Our target was a MoxR-like ATPase from Bacteroidota, with this sequence, which may represent a single domain: MVSKIIVEQHLLKYIAELIVATRSNRFLYLGASPRASISILKASKAFAAMAGRDFVTPEDIKRAVTPVLHHRVIVTPEREMEGVTSKQIINQIIETVEIPR

The binder was a nanobody, and it started out as: QVQLVESGGGLVQAGGSLRLSCAASGYTDGIIYMGWFRQAPGKEREGVAAMIISDGSPLYADSVKGRFTISRDKGKNTVYLQMDSLKPEDTATYYCAALIGGPDDEVYEQWGQGTQVTVSS

Predicted starting complex, target first:
């Protein structure tokens, strides 16, 4: 069921750019692994299925990023001691990374 | 492994209300969402409502917006579906479902046993 959900190629690129952004963010000691893109894709398809669609939208991806990734990145010790959470950093990344054309 | 225990189904007249609950136990840190799907006889299973656990935001199918409300019990891994203004077309088996991110980049679904909701006209 979920495996038949259509994902346009520009959205696959968007997922990849989100992962790259976690790996270049200075507040993250360890960004998400490239394999986490598969996890985001699977979760995005699940959100599409919940909505009764057979295709993924950018909103499905945005909904999936934080829940999938917040346990898979590591905040720098300095920012962690200041109370900055992985959820906060990931949400900022979502706000700044543009959906490719 | 996550286990889901659901309750709250039953028979109700059109216009009435029911509340479903679903409690998760086991490895709950990886839960991405908890929510409900439903399946009426002869129809495909369809999504109803979900709660994204990381931020508590709800997601609703268009057919139930304004009538159903998903919520959760803070301090417990329990979600509730308040179903108001029920219609005969809401009659279905309602399944609690969770989307789970596993430790090795797995993403998988866990399902409850289902509870029957019957709305008489």

The site lay mostly on target helices, where a nonpolar stretch of Ala43, Ala46, Phe47 and Met50 adjoined Pro67, Val68 and basic residues such as Arg72. The nanobody met it with all three CDR loops and some framework. I number each chain sequentially, without an antibody scheme. Every structure and outcome here was predicted by a model, and none was tested in the laboratory. Each mutation was made in the best design so far, which I call the reference, and only an improvement was carried forward.

The first trial was Leu99Asn, in CDR3, where the leucine rested against target Ala43 and Ala46. The mutation left the binder's predicted hold on the target much looser than that of the reference. The model could no longer place the binder reliably, so there were no new contacts to inspect. Alanine side chains offer an amide no hydrogen bonds, and the polar group probably made a poor substitute for leucine's hydrocarbon.

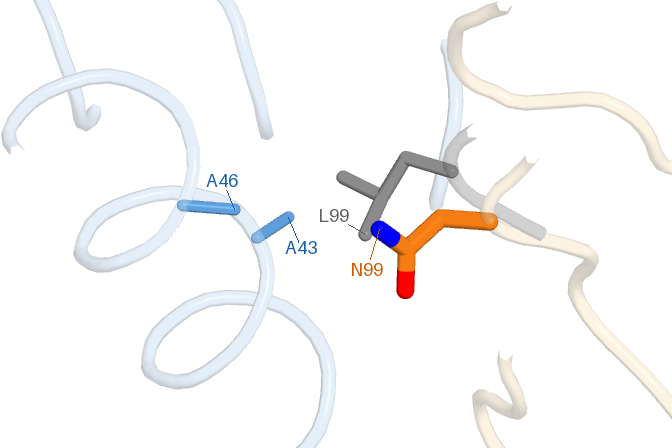
Leu99Asn, with the old side chain in gray, the new one in orange, and target Ala43 and Ala46 in blue. These views use one predicted model apiece and draw its polar contacts as dashes; a bond that most other predictions lack is treated as absent in the text.

Leu99Gln put a longer amide in place of the same leucine, opposite the same alanines. Carrying it, the binder was expected to attach less firmly, and again its position was uncertain. The extra methylene may have made the loss milder than with asparagine, but both results suggested that this spot preferred a nonpolar side chain.

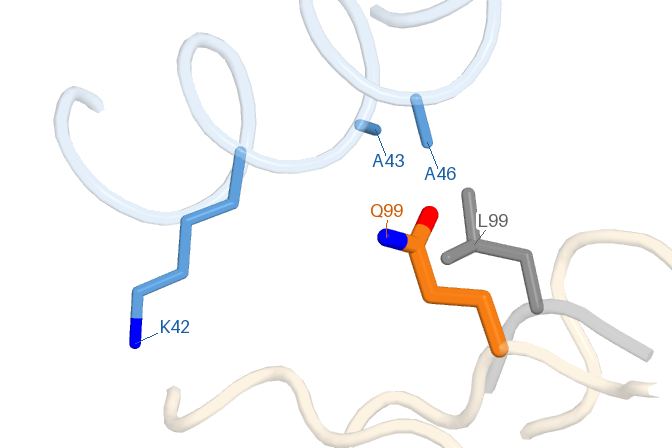
Leu99Gln beside target Lys42, Ala43 and Ala46.

Further along CDR3, Val107Lys replaced a valine that touched target Ser39, Lys42 and Ala43. The computed verdict for binding was a large impairment. No dependable arrangement of the complex emerged. Lysine is long and positively charged, and it plausibly suited neither the space the valine had filled nor the neighboring target Lys42.

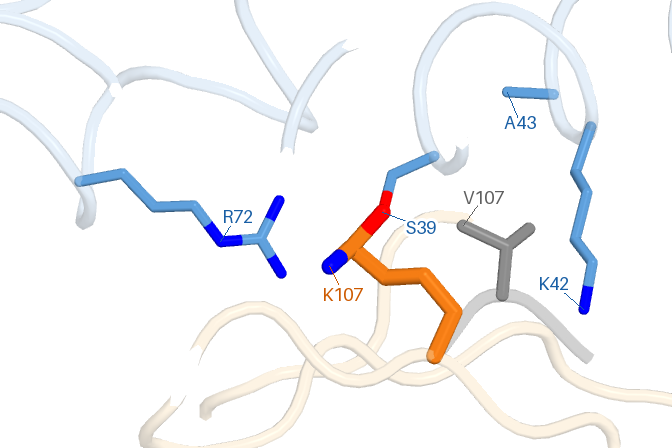
Val107Lys with target Ser39, Lys42, Ala43 and Arg72.

Gly101Leu, also in CDR3, added a side chain where glycine had only grazed target Arg72. This made the modelled hold much tighter. The leucine lay against target Val68 and Arg72, and it probably filled vacant space, covering the valine and the hydrocarbon stem of the arginine. This design became the reference.

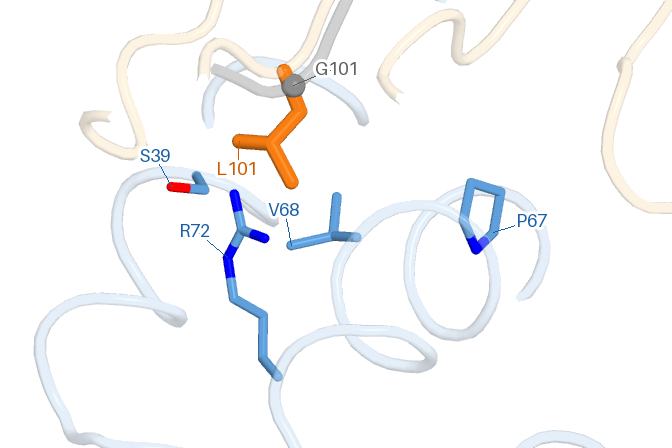
Gly101Leu among target Ser39, Pro67, Val68 and Arg72.

In that reference, binder Val107 touched target Ser39 and Lys42, and the next trial was Val107Trp. With tryptophan there, the binder was predicted to attach far less firmly. The model settled on no trustworthy binding geometry. My reading is that the indole was too bulky for a place that had accommodated valine.

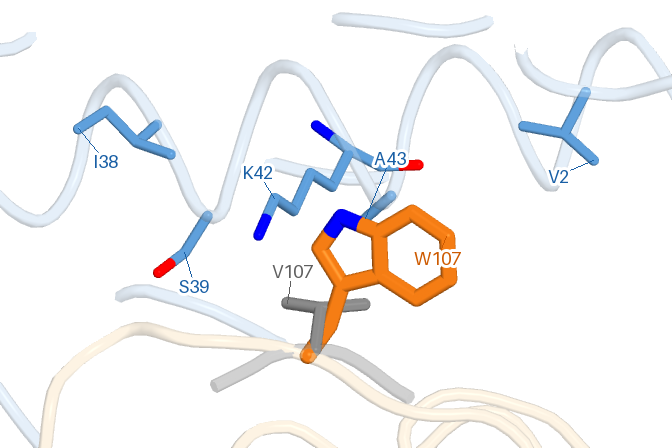
Val107Trp laid onto the earlier design's pose, near target Val2, Ile38, Ser39, Lys42 and Ala43.

Leu101Trp enlarged the leucine that sat on target Val68 and Arg72. The prediction for binding was a severe impairment. The binder's placement became too uncertain to read contacts from, but a likely explanation was that the space available to leucine could not take a rigid double ring.

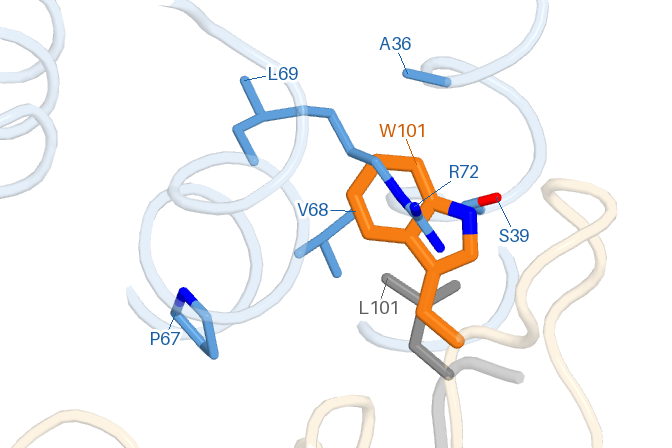
Leu101Trp with nearby target residues including Ser39, Val68 and Arg72.

Leu101Phe exchanged that same leucine, on target Val68 and Arg72, for a single ring. It left the computed grip much looser. The phenylalanine kept both partners and also reached target Ser39, so the contacts alone did not explain the loss. Taken with tryptophan, it suggested that a branched aliphatic shape fitted here better than a flat aromatic one.

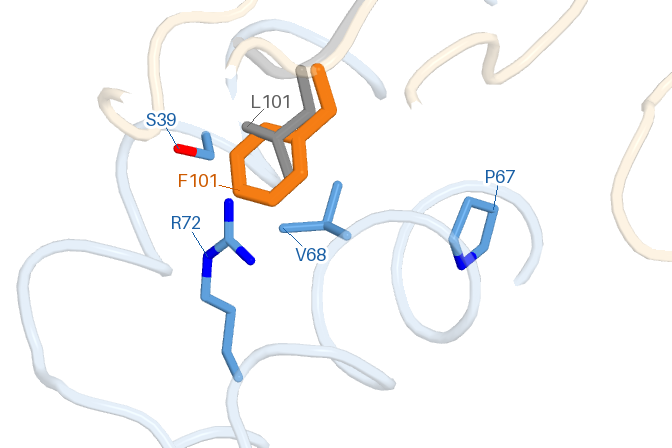
Leu101Phe facing target Ser39, Pro67, Val68 and Arg72.

Val107Thr swapped a methyl for a hydroxyl on the valine next to target Ser39 and Lys42. Carrying this mutation, the binder was expected to attach much less firmly. The threonine hydrogen-bonded to Ser39 and still touched Lys42, while binder Tyr33 and Arg45 picked up target Ala46 and Met1, respectively. Those gains did not account for the outcome. Since threonine is about the size of valine, perhaps stripping water from the hydroxyl cost more than its hydrogen bond repaid.

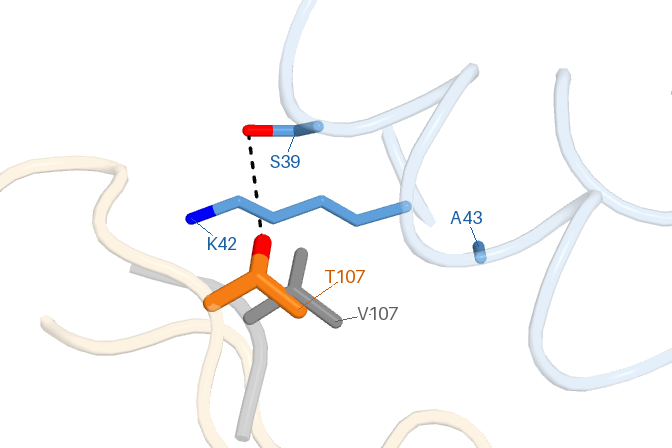
Val107Thr next to target Ser39, Lys42 and Ala43.

Glu109Phe changed a CDR3 glutamate that just brushed target Val2. The modelled verdict for binding was an improvement. The ring settled on target Ala46. Elsewhere, binder Tyr33 gained packing on Ala46 and a hydrogen bond to its backbone, binder Phe37 reached target Ala49, and binder Leu59 lost target Arg63. Replacing a charge with a ring probably extended the nonpolar interface, though the accompanying shifts may also have contributed. The reference now carried Gly101Leu and Glu109Phe.

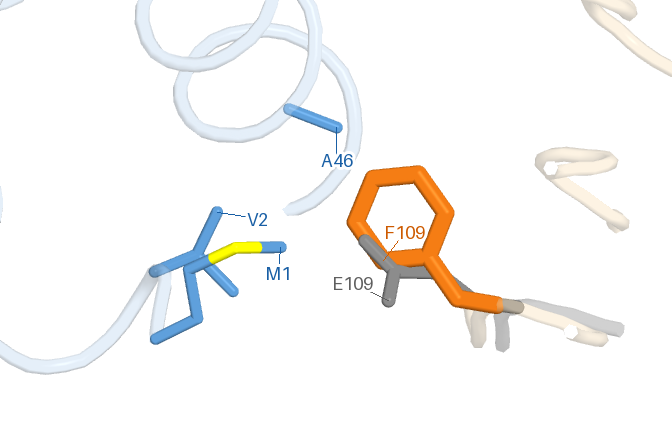
Glu109Phe with target Met1, Val2 and Ala46.

Over in CDR2, Leu59Tyr replaced a leucine that leaned on target Met50. The predicted hold came out looser than that of the reference. Tyrosine kept Met50 and added target Ala51, so the contacts offered no clear reason. As with phenylalanine at binder position 101, touching more of the target did not amount to a better fit.

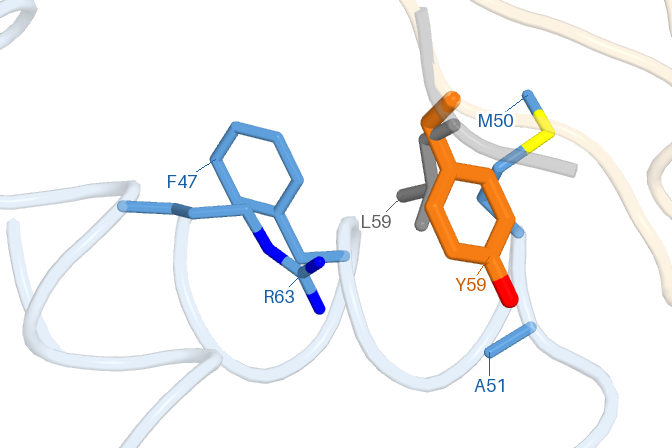
Leu59Tyr near target Phe47, Met50, Ala51 and Arg63.

Ala50Phe enlarged the binder's CDR2 alanine, which also touched target Met50. With this mutation, the binder was predicted to attach far less firmly. It had no well-defined position on the target. The alanine's methyl was already in contact with the methionine, so there was probably no room for a ring.

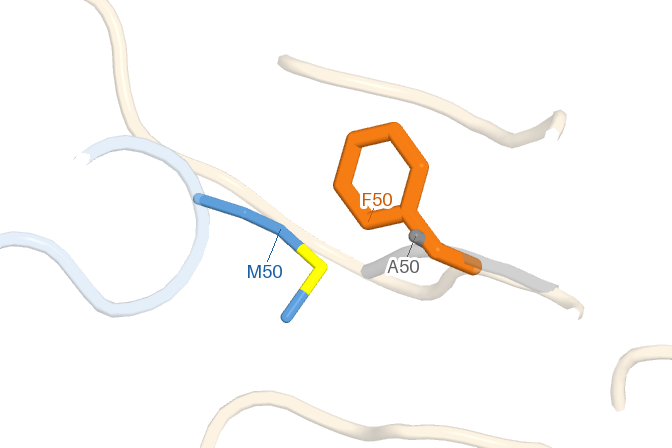
Binder Ala50Phe opposite target Met50.

Ile52Ser shortened a CDR2 isoleucine that lay against target Phe47. The computed verdict was essentially no change in binding. Serine made no lasting contact, binder Ile32 lost target Phe47, and binder Tyr33 lost its packing and hydrogen bond at target Ala46. In exchange, binder Tyr33 and Leu59 met target Arg63, and binder Gly47 formed a backbone-to-backbone hydrogen bond with target Ala49. The gains may have offset the losses, and the reference kept its isoleucine.

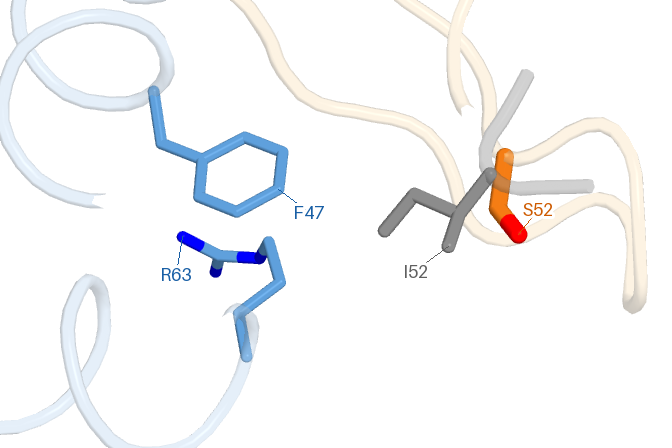
Ile52Ser with target Phe47 and Arg63.

Phe109Tyr added a hydroxyl to the CDR3 ring resting on target Ala46. It left the modelled hold about as it was. Tyrosine sat on the same alanine, which suggested that the ring did the work and the hydroxyl was merely tolerated. Phenylalanine stayed.

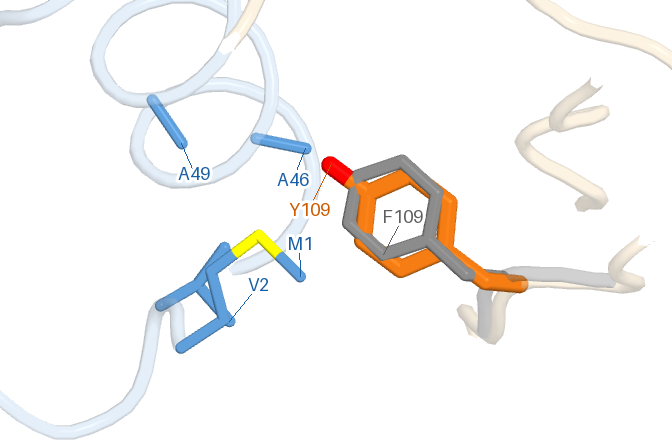
Phe109Tyr beside target Met1, Val2, Ala46 and Ala49.

Tyr33Phe, in CDR1, took the hydroxyl from a tyrosine that hydrogen-bonded to the backbone of target Ala46 and packed against Ala46, Phe47 and Met50. Carrying it, the binder was expected to attach with roughly equal firmness. Phenylalanine preserved the packing without the hydrogen bond, so that bond apparently added little overall. The reference retained tyrosine.

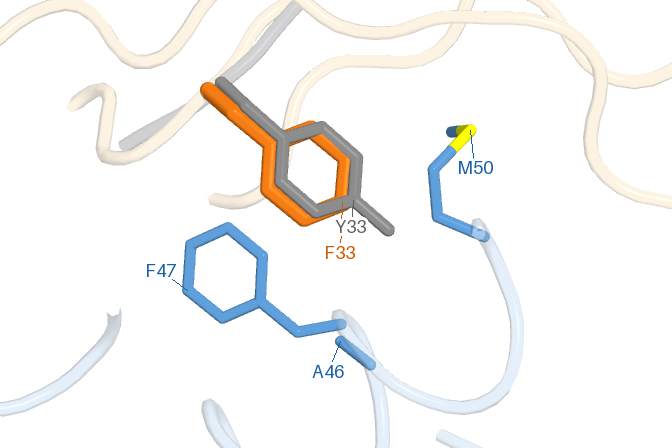
Tyr33Phe against target Ala46, Phe47 and Met50.

Ser54Ile changed a CDR2 serine that, in this reference, only skimmed target Pro67 and Lys87. The prediction for binding was an improvement. Isoleucine nestled against target Thr66, Pro67, His70 and Lys87, probably burying surface that serine was too small to cover. Even polar residues like these have carbon-rich parts on which a nonpolar side chain can rest. Ser54Ile joined the reference.

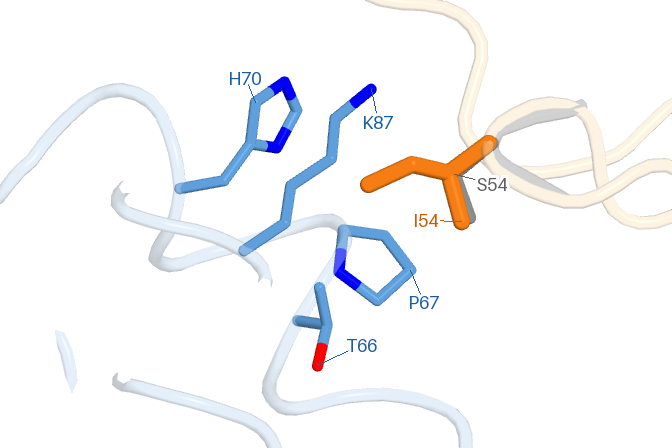
Ser54Ile among target Thr66, Pro67, His70 and Lys87.

Ile54Leu moved the branch point of the side chain now touching target Thr66, Pro67, His70 and Lys87. The computed hold remained much the same. Leucine reached the same partners, so aliphatic bulk seemed to matter more here than exact shape. Isoleucine was kept.

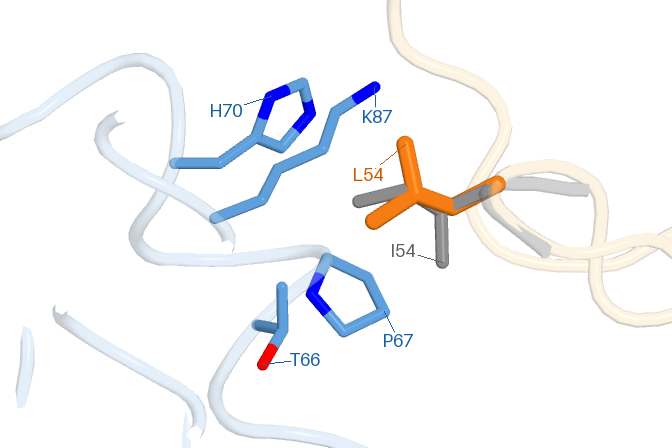
Ile54Leu with target Thr66, Pro67, His70 and Lys87.

Ile54Arg put a long, charged side chain in place of the isoleucine on that same patch. With arginine, the binder was predicted to attach less firmly. The arginine touched and hydrogen-bonded to target His70, and binder Val107 regained target Ala43. However, the packing on target Thr66, Pro67 and Lys87 was gone, and the new positive charge sat close to that lysine. Lost packing and repulsion probably outweighed the hydrogen bond.

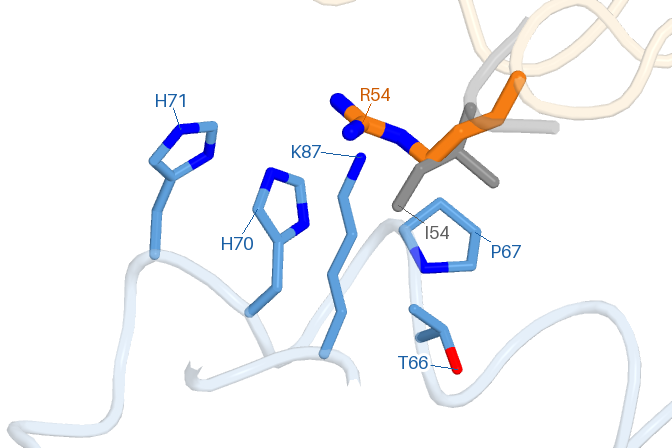
Ile54Arg near target Thr66, Pro67, His70, His71 and Lys87.

Ile52Ser then came up again, removing the isoleucine on target Phe47, now with binder Ile54 nearby. The modelled verdict for binding was an impairment. As before, serine found no stable partner, binder Ile32 lost Phe47, binder Tyr33 traded target Ala46 for Arg63, and binder Gly47 bonded to the backbone of target Ala49. This time binder Glu44 formed a salt bridge with target Lys4, and binder Leu59 gained nothing. Perhaps the rearrangement suited Ile54 less well than it had suited serine. A mutation that was neutral in one background had become costly in another.

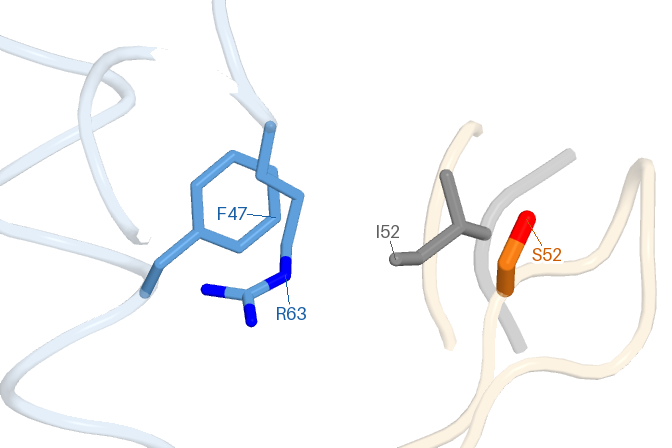
Ile52Ser in the design carrying Ile54, with target Phe47 and Arg63.

The best design overall carried Ser54Ile, Gly101Leu and Glu109Phe, and was predicted to bind far better than the starting nanobody, with a confidently modelled interface. Its sequence was: QVQLVESGGGLVQAGGSLRLSCAASGYTDGIIYMGWFRQAPGKEREGVAAMIIIDGSPLYADSVKGRFTISRDKGKNTVYLQMDSLKPEDTATYYCAALILGPDDEVYFQWGQGTQVTVSS

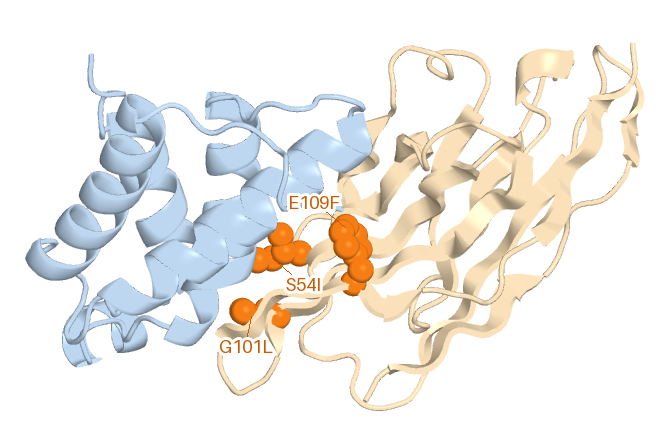
The whole final complex, with the target in pale blue, the binder in pale orange, and the side chains that differ from the start as orange spheres.

So what did this target want from a binder? The predictions favored nonpolar side chains matched in size to the space available. In the binder's CDR3, that meant leucine at 99 over target Ala43 and Ala46, leucine at 101 against target Val68 and Arg72, a compact valine at 107 by target Ser39 and Lys42, and phenylalanine or tyrosine at 109 on target Ala46. In CDR2, they favored isoleucine or leucine at 54 on the patch around target Pro67.

Around target Phe47 and Met50, the preferred binder residues were an aromatic ring at 33, a small alanine at 50, isoleucine at 52 and leucine at 59. Binder Ile32, Phe37 and Trp111 added packing, and binder Asp105 formed a salt bridge with target Arg72, although none of these was varied.

The predictions argued against polar replacements at binder positions 99 and 107, aromatic bulk at 50, 59, 101 and 107, serine at 52 once Ile54 was present, and positive charge beside target Lys42 or Lys87. The expected gains all came where a binder residue had scarcely reached the target and a well-fitting nonpolar side chain took its place.